Designing a minibinder against a bacterial rhodanese domain

An arginine on a surface helix is the most distinctive residue of this site, a long, positively charged side chain beside a patch of alanine, valine and phenylalanine. The target is a rhodanese domain-containing protein from a Hyphomicrobiaceae bacterium, and the binder has 66 residues. All structures and binding effects here are model predictions, and experiments might show something different.

Target sequence: MSTTAQIPDRVHPQEAHKLMQDAGLVLIDIRTEGEWMRSGIAEGAITLTAAGPEFVEHVLELLGNDKTKPFALICASGNRSAHVQRFMQAHGFTQAVNVVEGMTGGFGAGPGWILRGLPTVPYHHRRTG

Starting binder: QPYRSLNEKELREFLREVKGLEDKFGLSPKERELVMADVKFFLVSISGGDDDFNSNAKRAEEYLTQ

Backbone model:
Amino acid sequence: MSTTAQIPDRVHPQEAHKLMQDAGLVLIDIRTEGEWMRSGIAEGAITLTAAGPEFVEHVLELLGNDKTKPFALICASGNRSAHVQRFMQAHGFTQAVNVVEGMTGGFGAGPGWILRGLPTVPYHHRRTG
Amino acid sequence: QPYRSLNEKELREFLREVKGLEDKFGLSPKERELVMADVKFFLVSISGGDDDFNSNAKRAEEYLTQ
Repeated sequence: MSTTAQIPDRVHPQEAHKLMQDAGLVLIDIRTEGEWMRSGIAEGAITLTAAGPEFVEHVLELLGNDKTKPFALICASGNRSAHVQRFMQAHGFTQAVNVVEGMTGGFGAGPGWILRGLPTVPYHHRRTG
Repeated sequence: QPYRSLNEKELREFLREVKGLEDKFGLSPKERELVMADVKFFLVSISGGDDDFNSNAKRAEEYLTQ
């Protein structure tokens, strides 16, 4: 595991958690509502499903309209969020970061946020608007 | 609600649109990379989890490479 030039693109869950605590890193959980309900969410994370034409604008608003502000994306295993990361980077969000392992990990993905014992909170059904 | 999975008809319409752009413009490698990033985001947006995503990604790849 290297922490050099490519690592700003990827962080492990513990690193994401530390950056949230120490530097106010915005963490976005891009999973579906059903997934949030089943597992809970990372404490301090913002829930925003990666869907629909409004996703990019919502992320931009969370960043104070600054596409260069760092933010992290998390999903279940890191796979979907890696693709959303590349999508955001292709559309000008140069500091999009992927949280590897995700919330729940997997056989090839690693333990994830939850099995690493990082803080989670329950998700309550959210209304839009 | 803005956050929903799209059905298979919507996926096919999106992929047909992508294929039409590729056929019409003969995309450069960079342009193809951008289009594929959009395709992958769309696939994430219609998938209920990793298994759905992997299945949809395989079907999309097969359609686009005919």

That arginine is the target's Arg80, on the same helix as Asn79, His83, Val84, Phe87 and Ala90. The binder meets the site with its second and third helices and its N-terminal loop. Each candidate is made from the best design so far, called the template. Edited residues always belong to the binder, and the residues they touch belong to the target.

The first candidate is Leu34Ile/Phe41Val/Ser47Glu. On the second helix, Leu34 rests against Ala90 and Phe41 against Ala50, Phe55, Val84 and Phe87, while Ser47, in a loop, grazes Thr32. Compared with the template, this binder shows a predicted loss of affinity. It has no reliable placement on the target. Valine may be too short for the hydrophobic patch, though the other edits could share the blame.

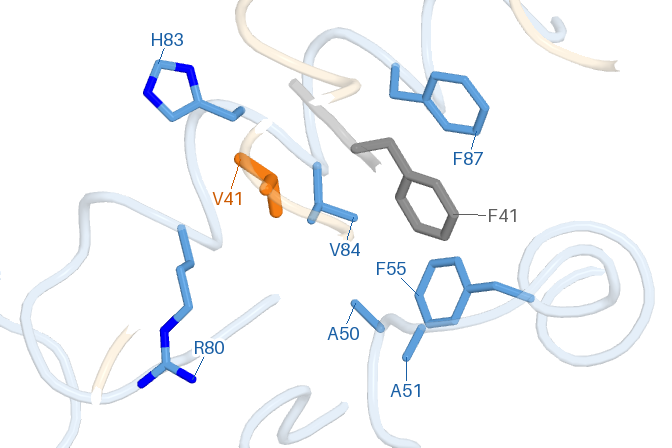
Phe41Val near the target's Ala50, Phe55, Val84 and Phe87, with the old side chain gray, the new one orange and target residues blue. The close-ups each come from a single predicted structure, whose polar contacts are dashed; the discussion ignores those that don't recur across predictions.

Next is Lys40Met/Asp52Glu. Lys40, on the second helix, lies against His83, and Asp52, on the third, has no lasting contact. This variant's predicted binding is stronger than the template's, and both edits are kept. Met40 still meets His83, and Glu52 stays clear of the target. An uncharged, flexible chain may suit the histidine ring better, but the two edits are not separated.

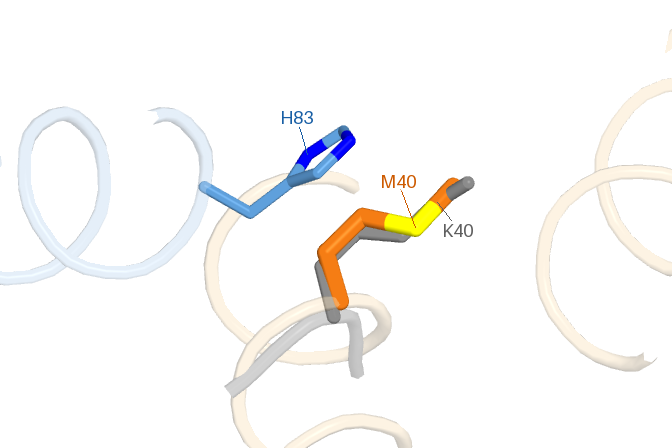
Lys40Met beside the target's His83.

Phe41Trp/Asp50Asn/Asn54Gly alters the hydrophobic contact at Phe41 and two polar residues of the third helix. Asp50 forms a salt bridge with Arg80 and a hydrogen bond to Ser77, and Asn54 hydrogen-bonds to Asn79. With these edits, the binder is predicted to rank far below the template. No dependable complex emerges. Tryptophan may crowd the patch, asparagine lacks the charge for a salt bridge, and glycine tends to destabilize helices.

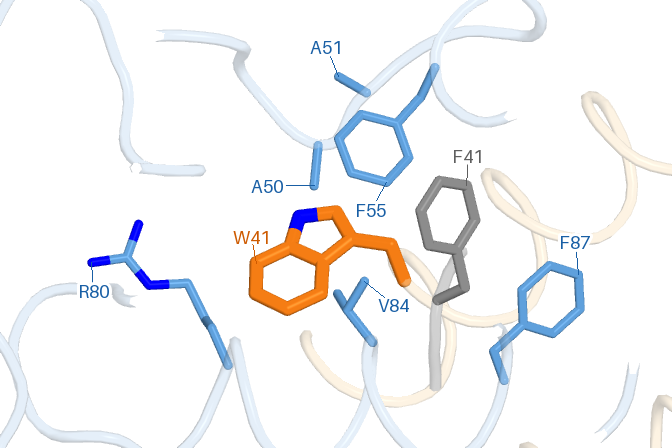
Phe41Trp among the target's Ala50, Phe55, Val84 and Phe87.

Val44Trp/Gly49Trp enlarges two small residues. Val44, on the second helix, sits against Arg80 and Val84, and Gly49, in a loop, brushes Glu35 and Arg80. The variant is expected to bind far less tightly than the template. Its position on the target is uncertain, plausibly because there is too little room for one or both rings around Arg80.

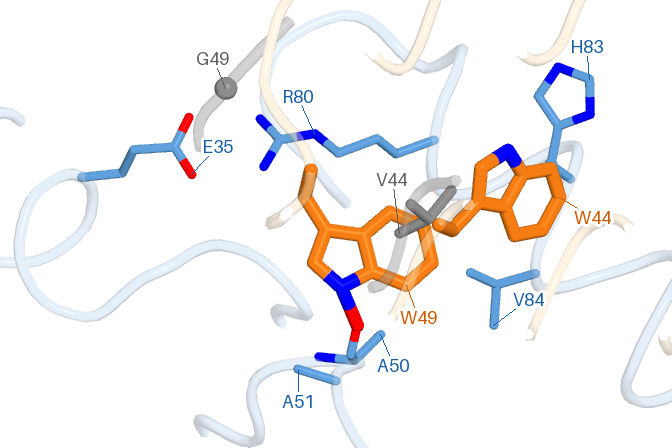
Val44Trp and Gly49Trp with the target's Glu35, Arg80 and Val84.

Ser47Leu/Asp50Asn/Glu61Asp changes the serine near Thr32, the aspartate that holds Arg80 and Ser77, and a glutamate with no stable contact. The predicted effect on binding is strongly unfavorable. Again no binding mode is well defined. Asp50Asn has now appeared in two large losses, which suggests, without proving, that its charge matters.

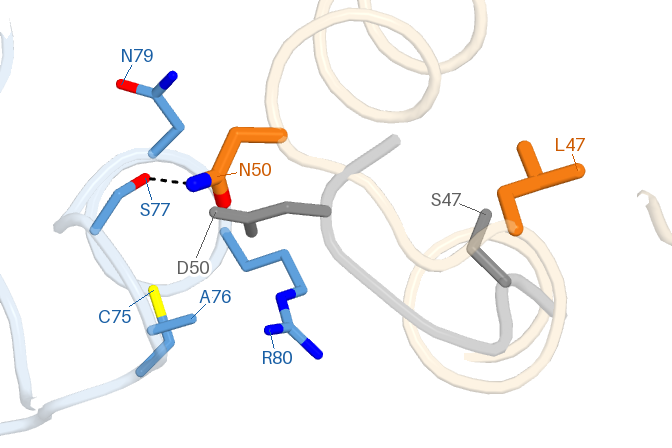
Asp50Asn and Ser47Leu near the target's Ser77, Asn79 and Arg80.

Ser5Lys changes a residue of the N-terminal loop that makes no regular contact. Swapped into the template, it boosts predicted binding and is carried forward. Lys5 does not engage the target either, and the binder's Tyr3 loses a contact with Thr32, so the contacts do not explain the gain.

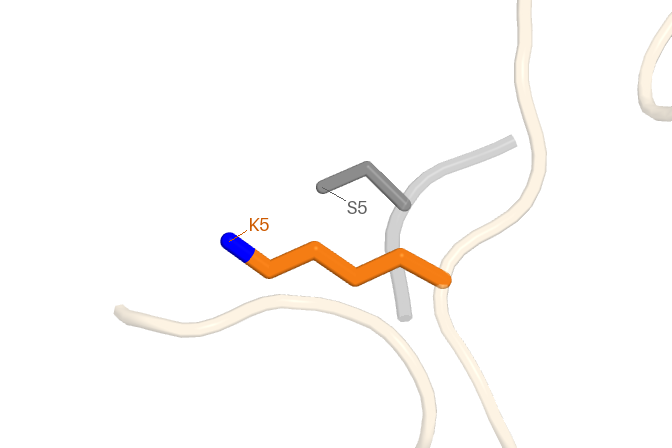
Ser5Lys, with no target residue close enough to be drawn.

Met40Phe/Phe41Leu/Phe53Met rearranges the nonpolar face. Met40 touches His83; Phe41 touches Ala50, Ala51, Phe55 and Phe87; and Phe53, on the third helix, lies against Arg80 and His83. Relative to the template, the binder shows a large drop in computed affinity. It cannot be placed with confidence. Hydrophobicity alone seems insufficient, so side-chain shape probably matters.

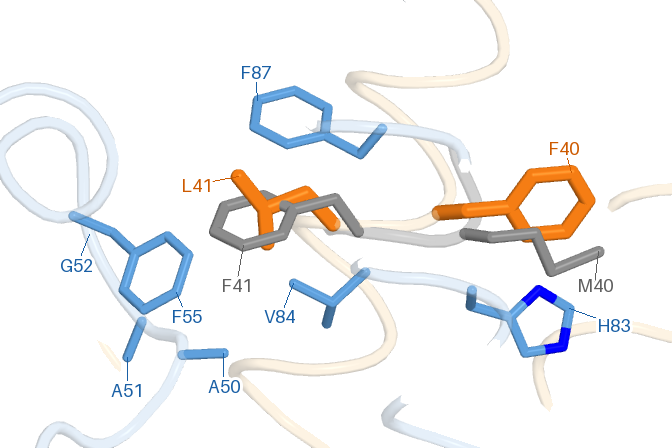
Phe41Leu and Met40Phe near the target's Ala50, Phe55, His83 and Phe87.

Gln1Ser/Asn54Phe replaces the first residue, which has no settled contact, and the asparagine bonded to Asn79. Here the modelled binding is stronger than the template's, and both edits are adopted. Ser1 grazes Ala51, while Phe54 gives up the hydrogen bond and lightly touches Asn79 and Phe107. The binder's Pro2 now rests on Ala51 and Gly52, and its Ser45 hydrogen-bonds to the Gly52 backbone. A closer fit along this target loop may account for the gain.

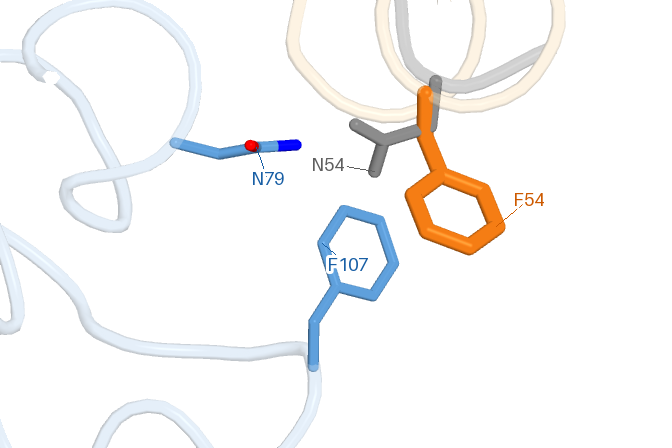
Asn54Phe beside the target's Asn79 and Phe107.

Phe54Asn/Arg59Ile removes the ring that skims Asn79 and Phe107, along with a third-helix arginine that has no persistent contact. With this pair, the binder is predicted to rank alongside the template, which is retained. Asn54 regains its bond to Asn79, and Ile59 stays off the target. The binder's Pro2 and Tyr3 pick up the target's Pro53, but its Pro2 leaves Ala51 and its Asp50 leaves Phe107. These changes may roughly cancel.

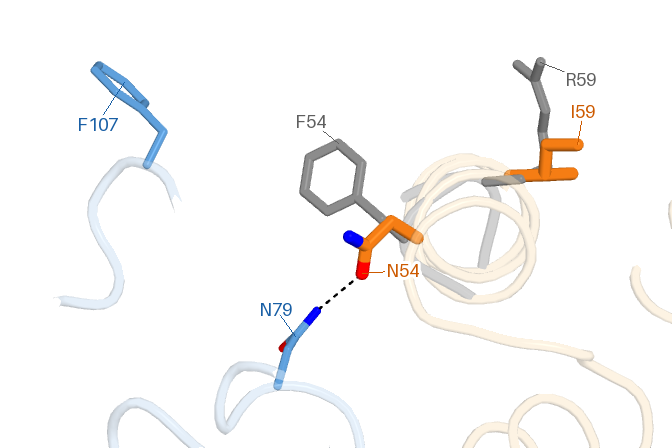
Phe54Asn and Arg59Ile, shown with the target's Asn79 and Phe107.

Phe54Asn alone gives up the same light contacts. This variant is expected to bind less tightly than the template. The bond to Asn79 returns, but the binder's Pro2 and Phe41 lose Ala51, and its Ser45 loses the bond to Gly52. In this background phenylalanine is preferred, perhaps for how it seats the binder, and the comparison with the previous candidate suggests that Ile59 compensates for its removal.

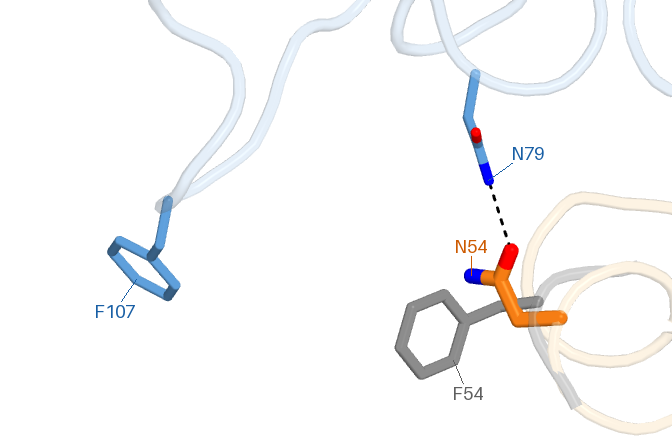
Phe54Asn next to the target's Asn79 and Phe107.

Glu22Met changes a first-helix residue with no consistent target contact. Its computed effect on binding is strongly unfavorable. Met22 stays away from the target, yet the binder's Phe54 settles against Asn79, Arg80 and His83, while its Pro2 and Tyr3 lose their hold on the Ala51 and Gly52 loop. The binder seems to shift, though the contacts do not show why.

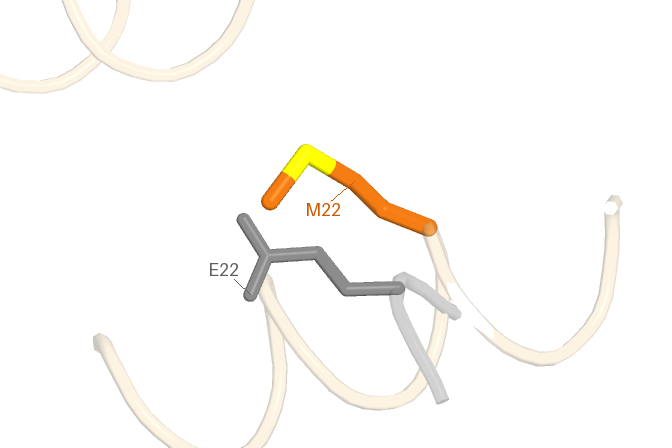
Glu22Met, with no target residue near enough to appear.

Glu22Met/Phe54Asn/Arg59Ile combines these edits, and of the old residues only Phe54 touches the target, lightly, at Asn79 and Phe107. Introduced together, they improve predicted binding, and the candidate becomes the template. Asn54 bonds to Asn79, the binder's Asp50 loses Phe107, and neither Met22 nor Ile59 makes a lasting contact. The contacts do little to explain this. Edits that are harmful or neutral apart can evidently help together.

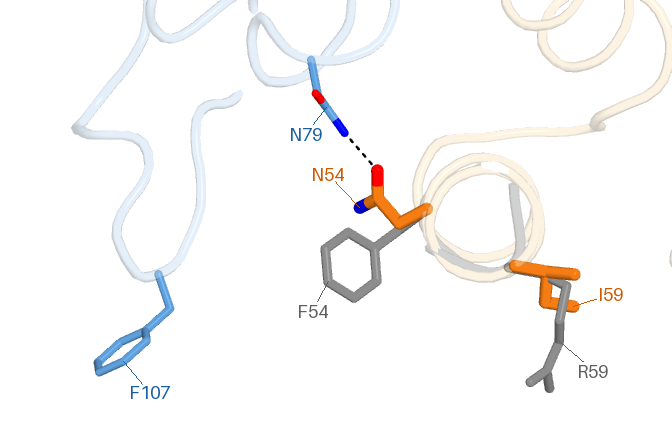
Phe54Asn and Arg59Ile, with the target's Asn79 and Phe107 drawn.

Met40Leu/Asn54Phe changes the methionine on His83 and the asparagine bonded to Asn79. Against the template, this binder shows a large predicted loss of affinity. Leu40 still reaches His83, but Phe54 only brushes Asn79, and the binder's Pro2 loses Gly52. Leucine may fit less well, or Met22 and Phe54 may be a poor pairing, as both designs carrying them fare badly.

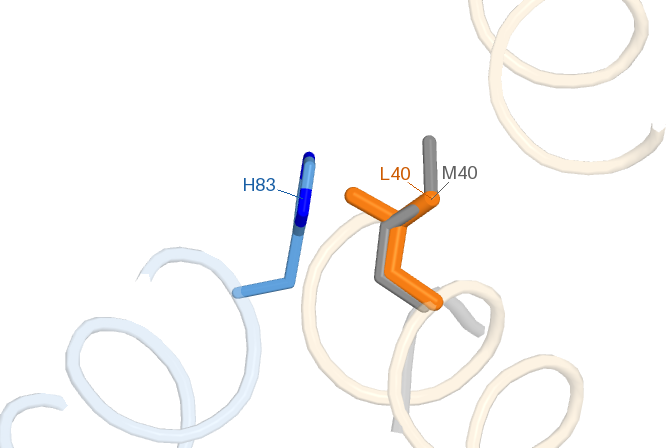
Met40Leu against the target's His83.

Tyr3Phe/Phe41Leu edits the tyrosine lying on Gly52 and the ring that spans Ala50, Ala51, Phe55 and Phe87. Binding of this variant is computed to be much weaker than the template's. Phe3 has no stable contact, Leu41 keeps only Ala50 and Phe87, and the binder's Ser45 loses its bond to Gly52. Leucine appears too small to cover the patch, and the missing tyrosine hydroxyl may also count.

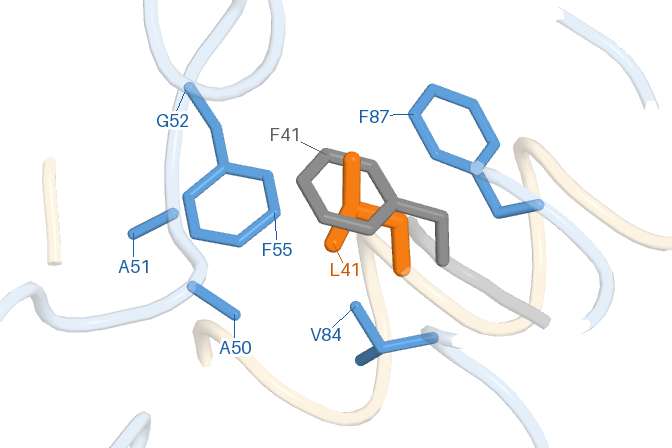
Phe41Leu among the target's Ala50, Ala51, Phe55 and Phe87.

Phe41Arg/Phe53Leu replaces both interface phenylalanines, one on the hydrophobic patch and the other against Asn79, Arg80 and His83. With these edits, the predicted rank falls far below the template's. No trustworthy pose is found. Burying a charge among nonpolar residues is probably costly, and leucine offers no flat face to Arg80 or His83.

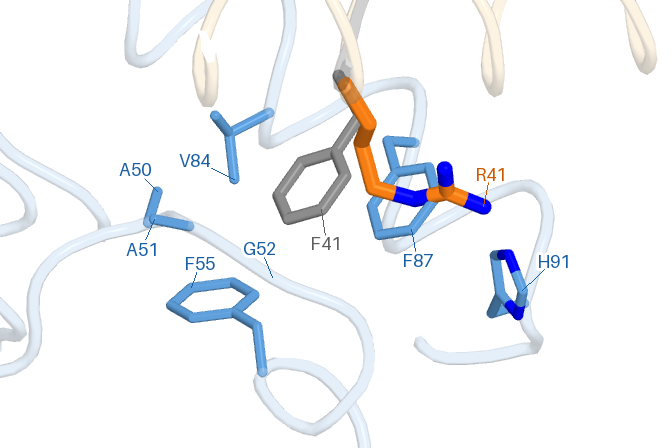
Phe41Arg laid onto the earlier design's pose, near the target's Ala50, Phe55 and Phe87.

Phe41His/Asp50Gln/Phe53Ile changes the same two rings and the aspartate paired with Arg80 and Ser77. The variant is expected to bind much less tightly than the template. Its placement is unresolved. Histidine is smaller and more polar than phenylalanine, glutamine is uncharged and isoleucine has no ring, so any of them could contribute.

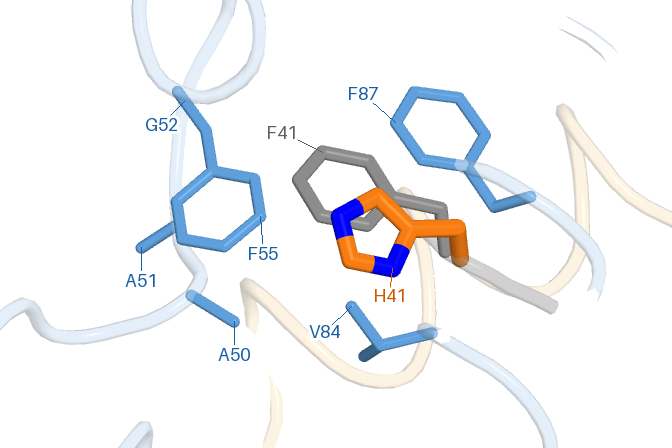
Phe41His laid onto the earlier design's pose, beside the target's Ala51, Phe55 and Phe87.

Met40Tyr/Phe41Val/Asp50Thr alters the contacts with His83, the hydrophobic patch, and Arg80 and Ser77, respectively. The modelled effect on binding is strongly unfavorable. The binder has no convincing position on the target, probably because it gives up both the ring and the salt bridge, though tyrosine may also fit poorly.

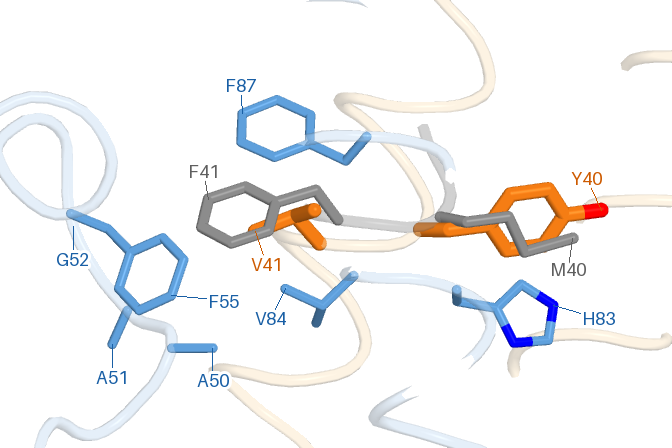
Phe41Val and Met40Tyr near the target's Phe55, His83 and Phe87.

The best design overall is the template established by Glu22Met/Phe54Asn/Arg59Ile. It differs from the start by Gln1Ser/Ser5Lys/Glu22Met/Lys40Met/Asp52Glu/Arg59Ile, has a confidently modelled interface and is predicted to bind far better.

Final binder: SPYRKLNEKELREFLREVKGLMDKFGLSPKERELVMADVMFFLVSISGGDDEFNSNAKIAEEYLTQ

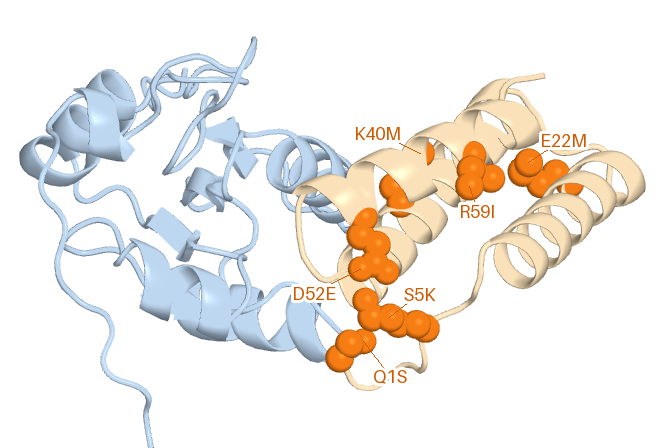
The final complex, with the target pale blue, the binder pale orange and side chains that differ from the start as orange spheres.

The predictions favor a binder with phenylalanine at 41 to cover the target's Ala50, Ala51, Phe55 and Phe87. Around the target's Arg80, they favor aspartate at 50 for the salt bridge and the bond to Ser77, a compact valine at 44 and phenylalanine at 53. Every candidate altering these positions loses predicted binding, although none changes one in isolation. Methionine at 40 suits the target's His83, and Leu34 rests on its Ala90. The binder's Pro2, Tyr3 and Ser45 hold the target loop at Ala51 and Gly52. Position 54 depends on context, with asparagine bonding to the target's Asn79 in the design carrying Met22 and Ile59. The predictions argue against shrinking, enlarging or charging residue 41, neutralizing residue 50, crowding the target's Arg80 with tryptophans, and assuming that edits away from the interface are harmless.